An arginine on one of the target's helices stood out at this site, because two acidic side chains of the starting binder reached it at once. The target was a MarR family transcriptional regulator from Paenibacillus, and the binder was an 85-residue minibinder with three helices.

Target sequence: MDQIDELRKDIILDIYRASNLLERVGRGIAIQHGLTSIQQWFIIGTLFRSPEGQLTLKELSENILVTKQNMTGMVRRLEQAGHIVTWKDPADRRSTRARLTESGKQVFHDLRNSGVSSNVRSFSFLNDEETRSFALMLERLVSELQQLEAADKPEHA

Starting binder sequence: GPFALLAAFLAAFKAAYGSFKEKHNDSESGDKFFADWQHRLIDFDKEYGGESAEMRLSILEVRNVILSAKEDFSDPAMQLEKAAQ

Predicted starting complex, target first:
Amino acid sequence: MDQIDELRKDIILDIYRASNLLERVGRGIAIQHGLTSIQQWFIIGTLFRSPEGQLTLKELSENILVTKQNMTGMVRRLEQAGHIVTWKDPADRRSTRARLTESGKQVFHDLRNSGVSSNVRSFSFLNDEETRSFALMLERLVSELQQLEAADKPEHA
Amino acid sequence: GPFALLAAFLAAFKAAYGSFKEKHNDSESGDKFFADWQHRLIDFDKEYGGESAEMRLSILEVRNVILSAKEDFSDPAMQLEKAAQ
Repeated sequence: MDQIDELRKDIILDIYRASNLLERVGRGIAIQHGLTSIQQWFIIGTLFRSPEGQLTLKELSENILVTKQNMTGMVRRLEQAGHIVTWKDPADRRSTRARLTESGKQVFHDLRNSGVSSNVRSFSFLNDEETRSFALMLERLVSELQQLEAADKPEHA
Repeated sequence: GPFALLAAFLAAFKAAYGSFKEKHNDSESGDKFFADWQHRLIDFDKEYGGESAEMRLSILEVRNVILSAKEDFSDPAMQLEKAAQ
């Protein structure tokens, strides 16, 4: 194993460490706003950013990379809290759609205002050129990992 | 090339948004305006987003401009500031 392979191992470990630290900070913010997990914050944000403010549960699961079972539980809790509504898609009754309520939009703005400076400060040690370079390297990494995951799946599942 | 097309797209959005926000302050008009521009960018991403990592990052930067405007437009605090001017 050469020196570059040891550096690759360091990169892998530090990605996991960074991920755990970011999740811990994000969860703390989510709890301050009455959520039970950072994934509920991701659901609210993804719905807000969608063009019509609504998505199917399948689209949500694919967007935030969680299992369909975990998605159903999180969506149910958000609906009980009044932040989203769900219904059967009139065009496909096997599909469930979710939409933000006005309460859900308010939670989004509260979370955004609390979270923006914390997340941005996490990367303030990088100048603009370093930020772009890091973003390109991470985008490439995510793309390569998704390709590897797809190659391991059978064509007929 | 595709980078020039994306730059023209962003310029068109900025011009359209500038005119739109002078005439509208309601949520329903905002939802329609941003959905239209978001769908146009989604279609651009489908055609050109796979060409390179740089192109994909550039599309994400444009997406962030549109979404930041959407977030600001819908923010109740920003609506109150506009009404006071």

Every structure and every judgment of binding here came from computation, and none from experiment.

That arginine, target Arg112, formed salt bridges with binder Glu71 and Asp72, and with a third acid, Asp75, one turn along the third helix. The same binder helix lay against target Phe48 and His109 and paired with the charges of target Arg132 and Glu139. The binder's second helix met the target loop carrying Pro51 and Glu52. Each variant was made by mutating the running best, initially this starting design, and was compared with it.

## Variant 1: D75Y

D75Y was superior by the score and became the running best. Asp75 had rested against target His109 while pairing with Arg112. Tyrosine gave up the salt bridge but stayed on the histidine, a reasonable partner for an aromatic ring. Binder Met78 also gained packing against target Lys105 and Gln106, although binder Glu81 came near the like charge of target Glu102. The added packing may have outweighed the electrostatic costs.

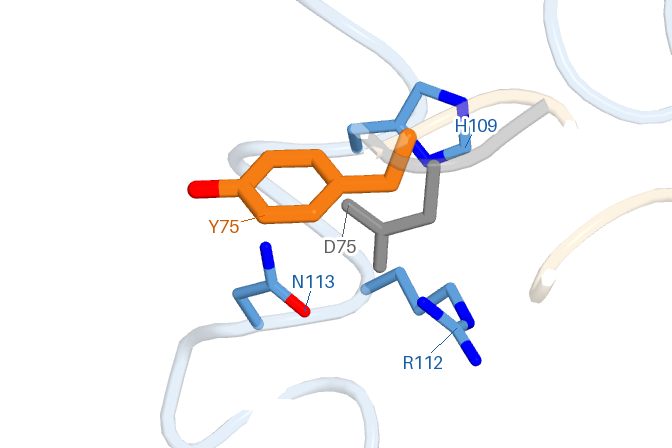
D75Y with target His109, Arg112 and Asn113, showing the old side chain in gray, the new one in orange and target residues in blue. The close-ups each come from a single predicted structure, whose polar contacts are dashed; a bond that most other predictions lack is treated as absent in the text.

## Variant 2: E71S

With E71S, the modelled interaction became far weaker, and the mutation was dropped. Glu71 had lain against target Phe48, Phe108 and Arg112 while forming a salt bridge with that arginine. The variant could not be placed reliably on the target, so its contacts were unknown. Serine, short and uncharged, probably could supply neither the packing nor the charge pairing.

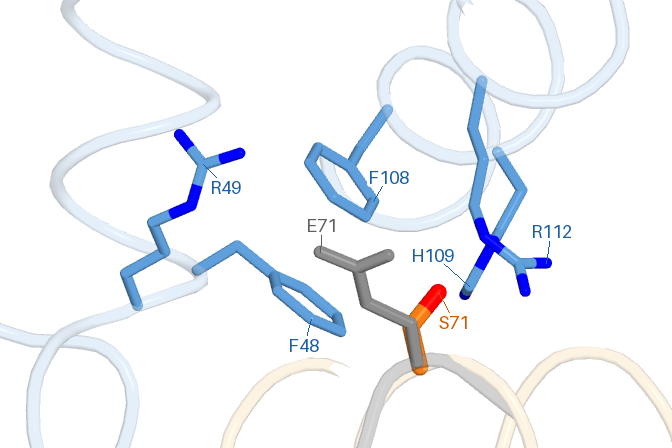
E71S, laid onto the earlier design's pose, with target Phe48, Arg49, Phe108, His109 and Arg112.

## Variant 3: L60R

L60R was computed to be highly favorable and was carried forward. Leu60 had made no lasting contact, and the arginine only grazed target Glu139. Packing was gained nearby, however: binder Ala53 on target Arg140, binder Glu54 on target Leu136, and binder Arg56 on Glu139. A positive charge near the glutamate may have helped settle this end of the third helix against the target.

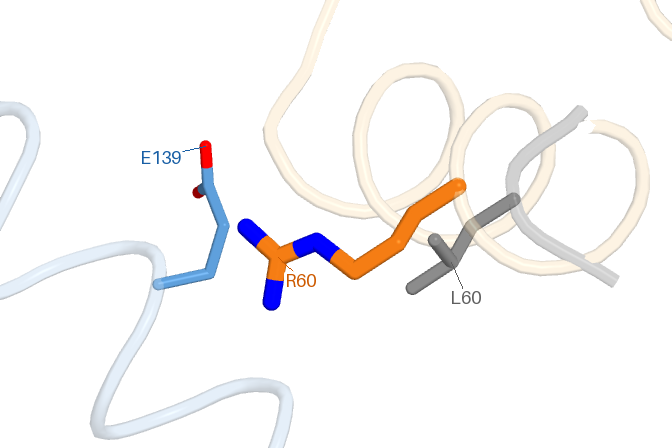
L60R with target Glu139.

## Variant 4: K70D

K70D was far inferior by the score and was discarded. Lys70 had leaned on target Phe48 and hydrogen-bonded to the backbone of target Phe48 and Ser50. Aspartate, which is shorter and cannot donate such bonds, only brushed Phe48.

Binder Glu71, Asp72 and Ser74 also lost contacts with target Phe108, Arg112 and Phe48, respectively. New contacts elsewhere, including a salt bridge from binder Asp31 to target Lys105, evidently did not compensate. The lysine may therefore have been holding its neighbors in place.

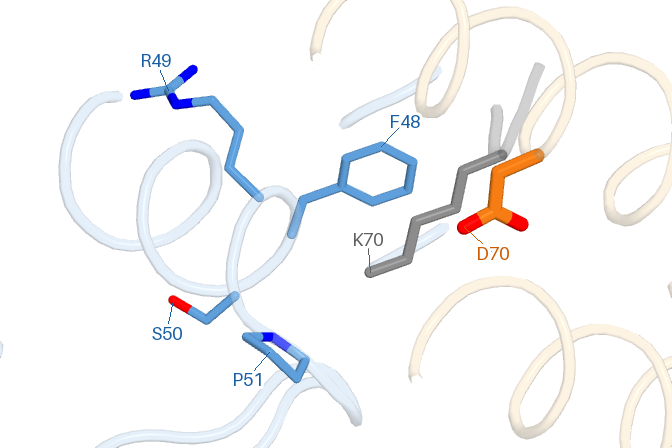
K70D with target Phe48, Arg49, Ser50 and Pro51.

## Variant 5: D72V and M78Y

Together, D72V and M78Y made the modelled interaction much weaker, and neither was kept. Valine lost the salt bridge that Asp72 had made with target Arg112. Met78 had touched target Glu102, Lys105 and Gln106, whereas the stiffer tyrosine retained only Gln106. Binder Ala53 also left target Arg140, and binder Lys82 lost its hydrogen bond to Gln106. Either mutation, or both, could have been responsible.

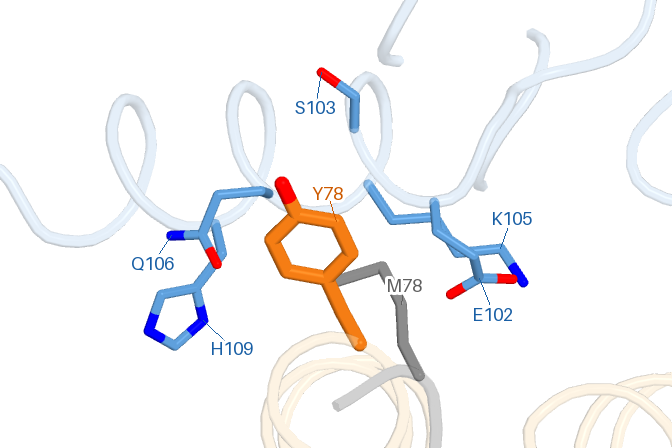
M78Y with target Glu102, Ser103, Lys105, Gln106 and His109.

## Variant 6: D45E

D45E was about level by the score, so the running best stood. Neither acid at this second-helix position held a contact with the target, and the extra methylene group apparently had nothing to reach.

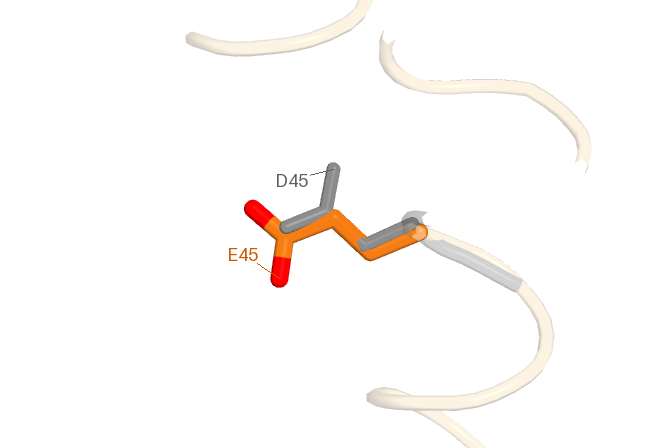
D45E, with no target residue close enough to draw.

## Variant 7: S52N and P76Q

The pair S52N and P76Q was computed to be favorable, and both joined the running best. Ser52 lay in a binder loop without a stable target contact, and Pro76, in the third helix, had none by this stage either. Their replacements made none, and binder Gln79 lost a hydrogen bond to target Gln106. The contacts did not explain the gain, and neither mutation could be credited alone.

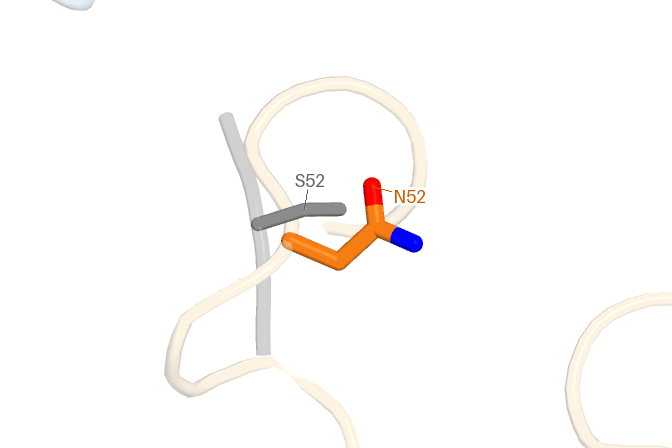
S52N, with no target residue near enough to show.

## Variant 8: F3Y

F3Y left the modelled interaction essentially unchanged and was not retained. Neither ring at this first-helix position engaged the target, so the added hydroxyl had no steady partner there.

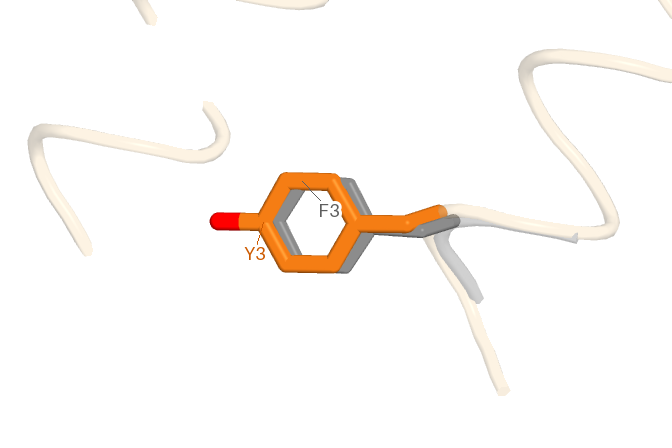
F3Y, with no target residue within drawing range.

## Variant 9: D45E

D45E, now tried alongside Asn52 and Gln76, was again computed to be neutral and was left out. As before, neither aspartate nor glutamate made a persistent target contact.

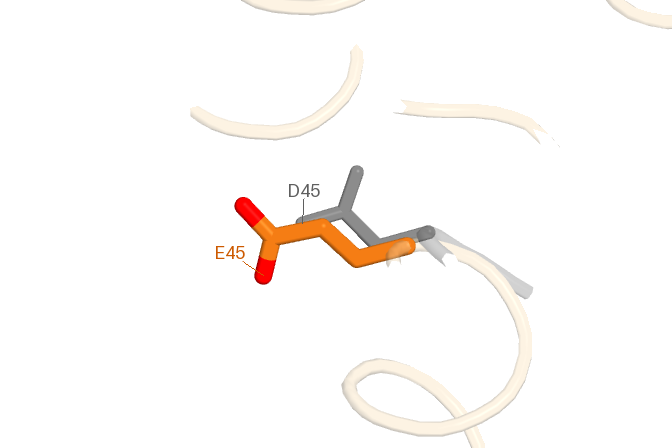
D45E, again without a target residue close enough to draw.

## Variant 10: E22K and S68K

The variant carrying E22K and S68K was inferior by the score and was set aside. Position 22, in the first helix, had no regular target partner with either charge. Ser68 had hydrogen-bonded to target Arg112, and lysine replaced that bond with a positive charge beside the arginine. The lost bond and the repulsion offered the likelier explanation, although S68K was not tested alone.

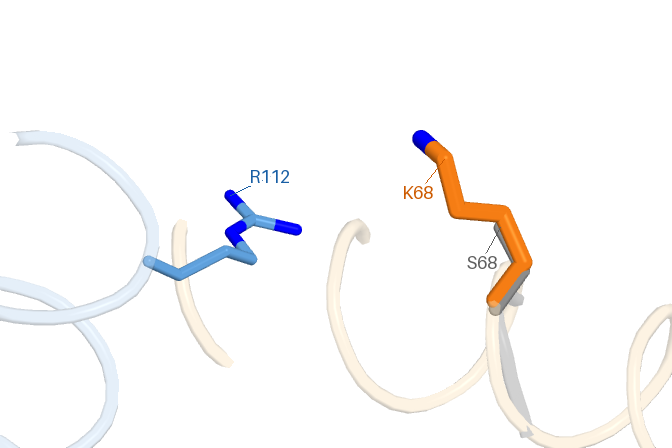
S68K with target Arg112.

## Variant 11: A7K and G18A

Combining A7K with G18A made little difference to the modelled interaction, and neither was adopted. Both positions lay in the first helix, off the interface before and after. Alanine generally suits a helix better than glycine, but no benefit showed in this pairing.

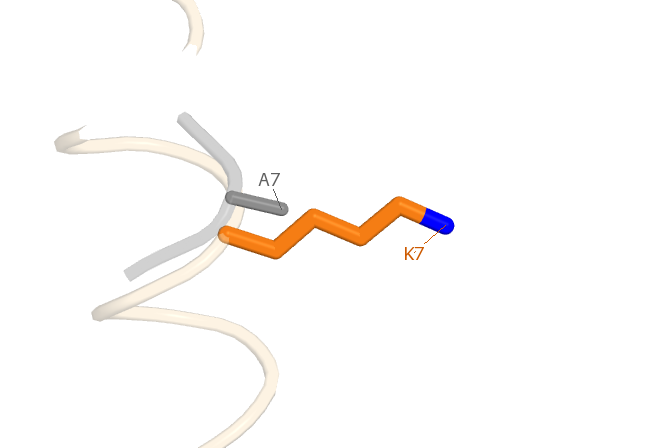
A7K, with no target residue near enough to appear.

## Variant 12: L10D and L80A

L10D with L80A was computed to be roughly neutral, leaving the running best in place. Neither Leu10 in the first helix nor Leu80 in the third had a consistent target contact, and their replacements gained none. Removing leucines can destabilize a helical bundle, which a judgment of the interface need not reveal.

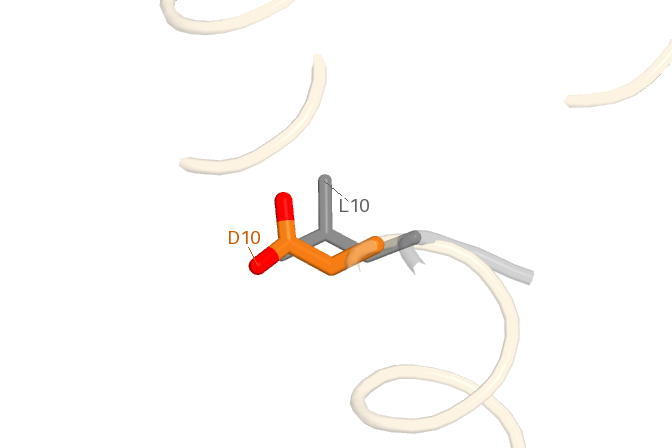
L10D, with no target residue in drawing range.

## Variant 13: A7K

On its own, A7K was comparable to the running best by the score and was not kept. Lysine, like alanine, found no stable partner on the target, in agreement with the earlier double mutation.

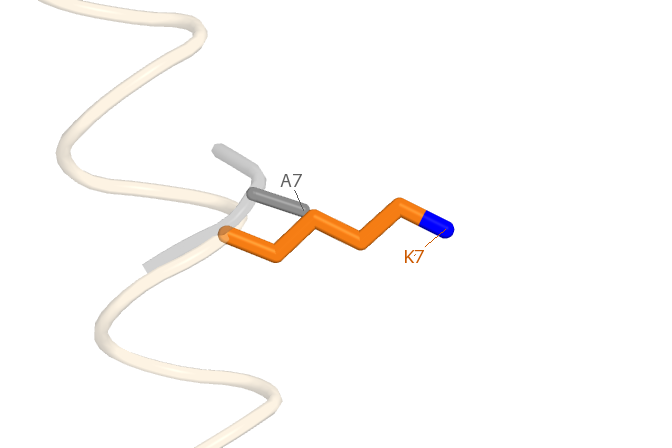
A7K, without any target residue close enough to show.

## Variant 14: H39R and M78V

H39R with M78V was computed to be unfavorable, and both were dropped. His39, in the second helix, had rested on target Pro51 and hydrogen-bonded to target Glu52. Arginine made a salt bridge with Glu52 but lost the proline contact. Met78 had lain along target Lys105 and Gln106, while the shorter valine only skimmed Glu102 and Gln106. Lost packing at either position may have outweighed the new charge pair.

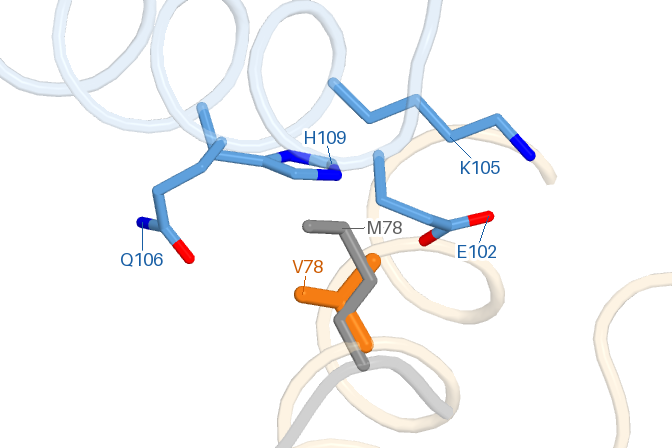
M78V with target Glu102, Lys105, Gln106 and His109.

## Variant 15: L10D

The modelled interaction stayed about the same with L10D alone, and the mutation was not carried forward. Neither leucine nor aspartate engaged the target steadily, which probably explained why so large a chemical change mattered so little.

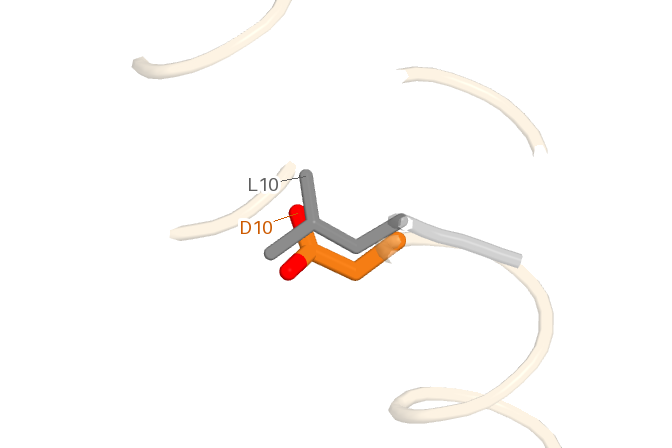
L10D, with no target residue close enough to include.

## The overall best design

Variant 7 was the overall best, carrying S52N, L60R, D75Y and P76Q. It was far superior to the starting design by the score, and its interface was predicted with confidence.

Final binder sequence: GPFALLAAFLAAFKAAYGSFKEKHNDSESGDKFFADWQHRLIDFDKEYGGENAEMRLSIREVRNVILSAKEDFSYQAMQLEKAAQ

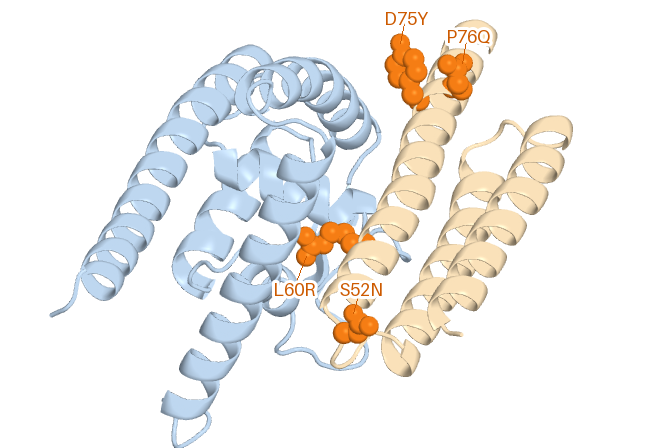
The whole final complex, with the target in pale blue, the binder in pale orange and side chains that differ from the start as orange spheres.

## What the predictions favored

The predictions favored an interface carried mainly by the binder's third helix. At its center, position 70 called for a long hydrogen-bond donor such as lysine, reaching the target backbone at Phe48 and Ser50. Position 71 called for a glutamate that could both pack against target Phe48 and Phe108 and pair with Arg112. Binder Ser68 and Asp72 completed the polar and acidic surroundings of that arginine, although each was changed only in a double mutation.

On either side, the predictions preferred tyrosine at 75 against target His109, and arginine at 60 near target Glu139. With the same caution about paired mutations, they favored flexible methionine at 78 along target Lys105 and Gln106, and histidine at 39 against target Pro51 and Glu52. Binder Asn52 and Gln76 were favorable as a pair, for no evident reason.

The changes to avoid were shortening the side chains at 70 or 71 while removing or reversing their charge and, less certainly, removing an acid or adding a positive charge beside target Arg112, or giving up packing at 39 and 78. The mutations tried at binder positions 3, 7, 10, 18, 45 and 80, all off the interface, offered no predicted gain.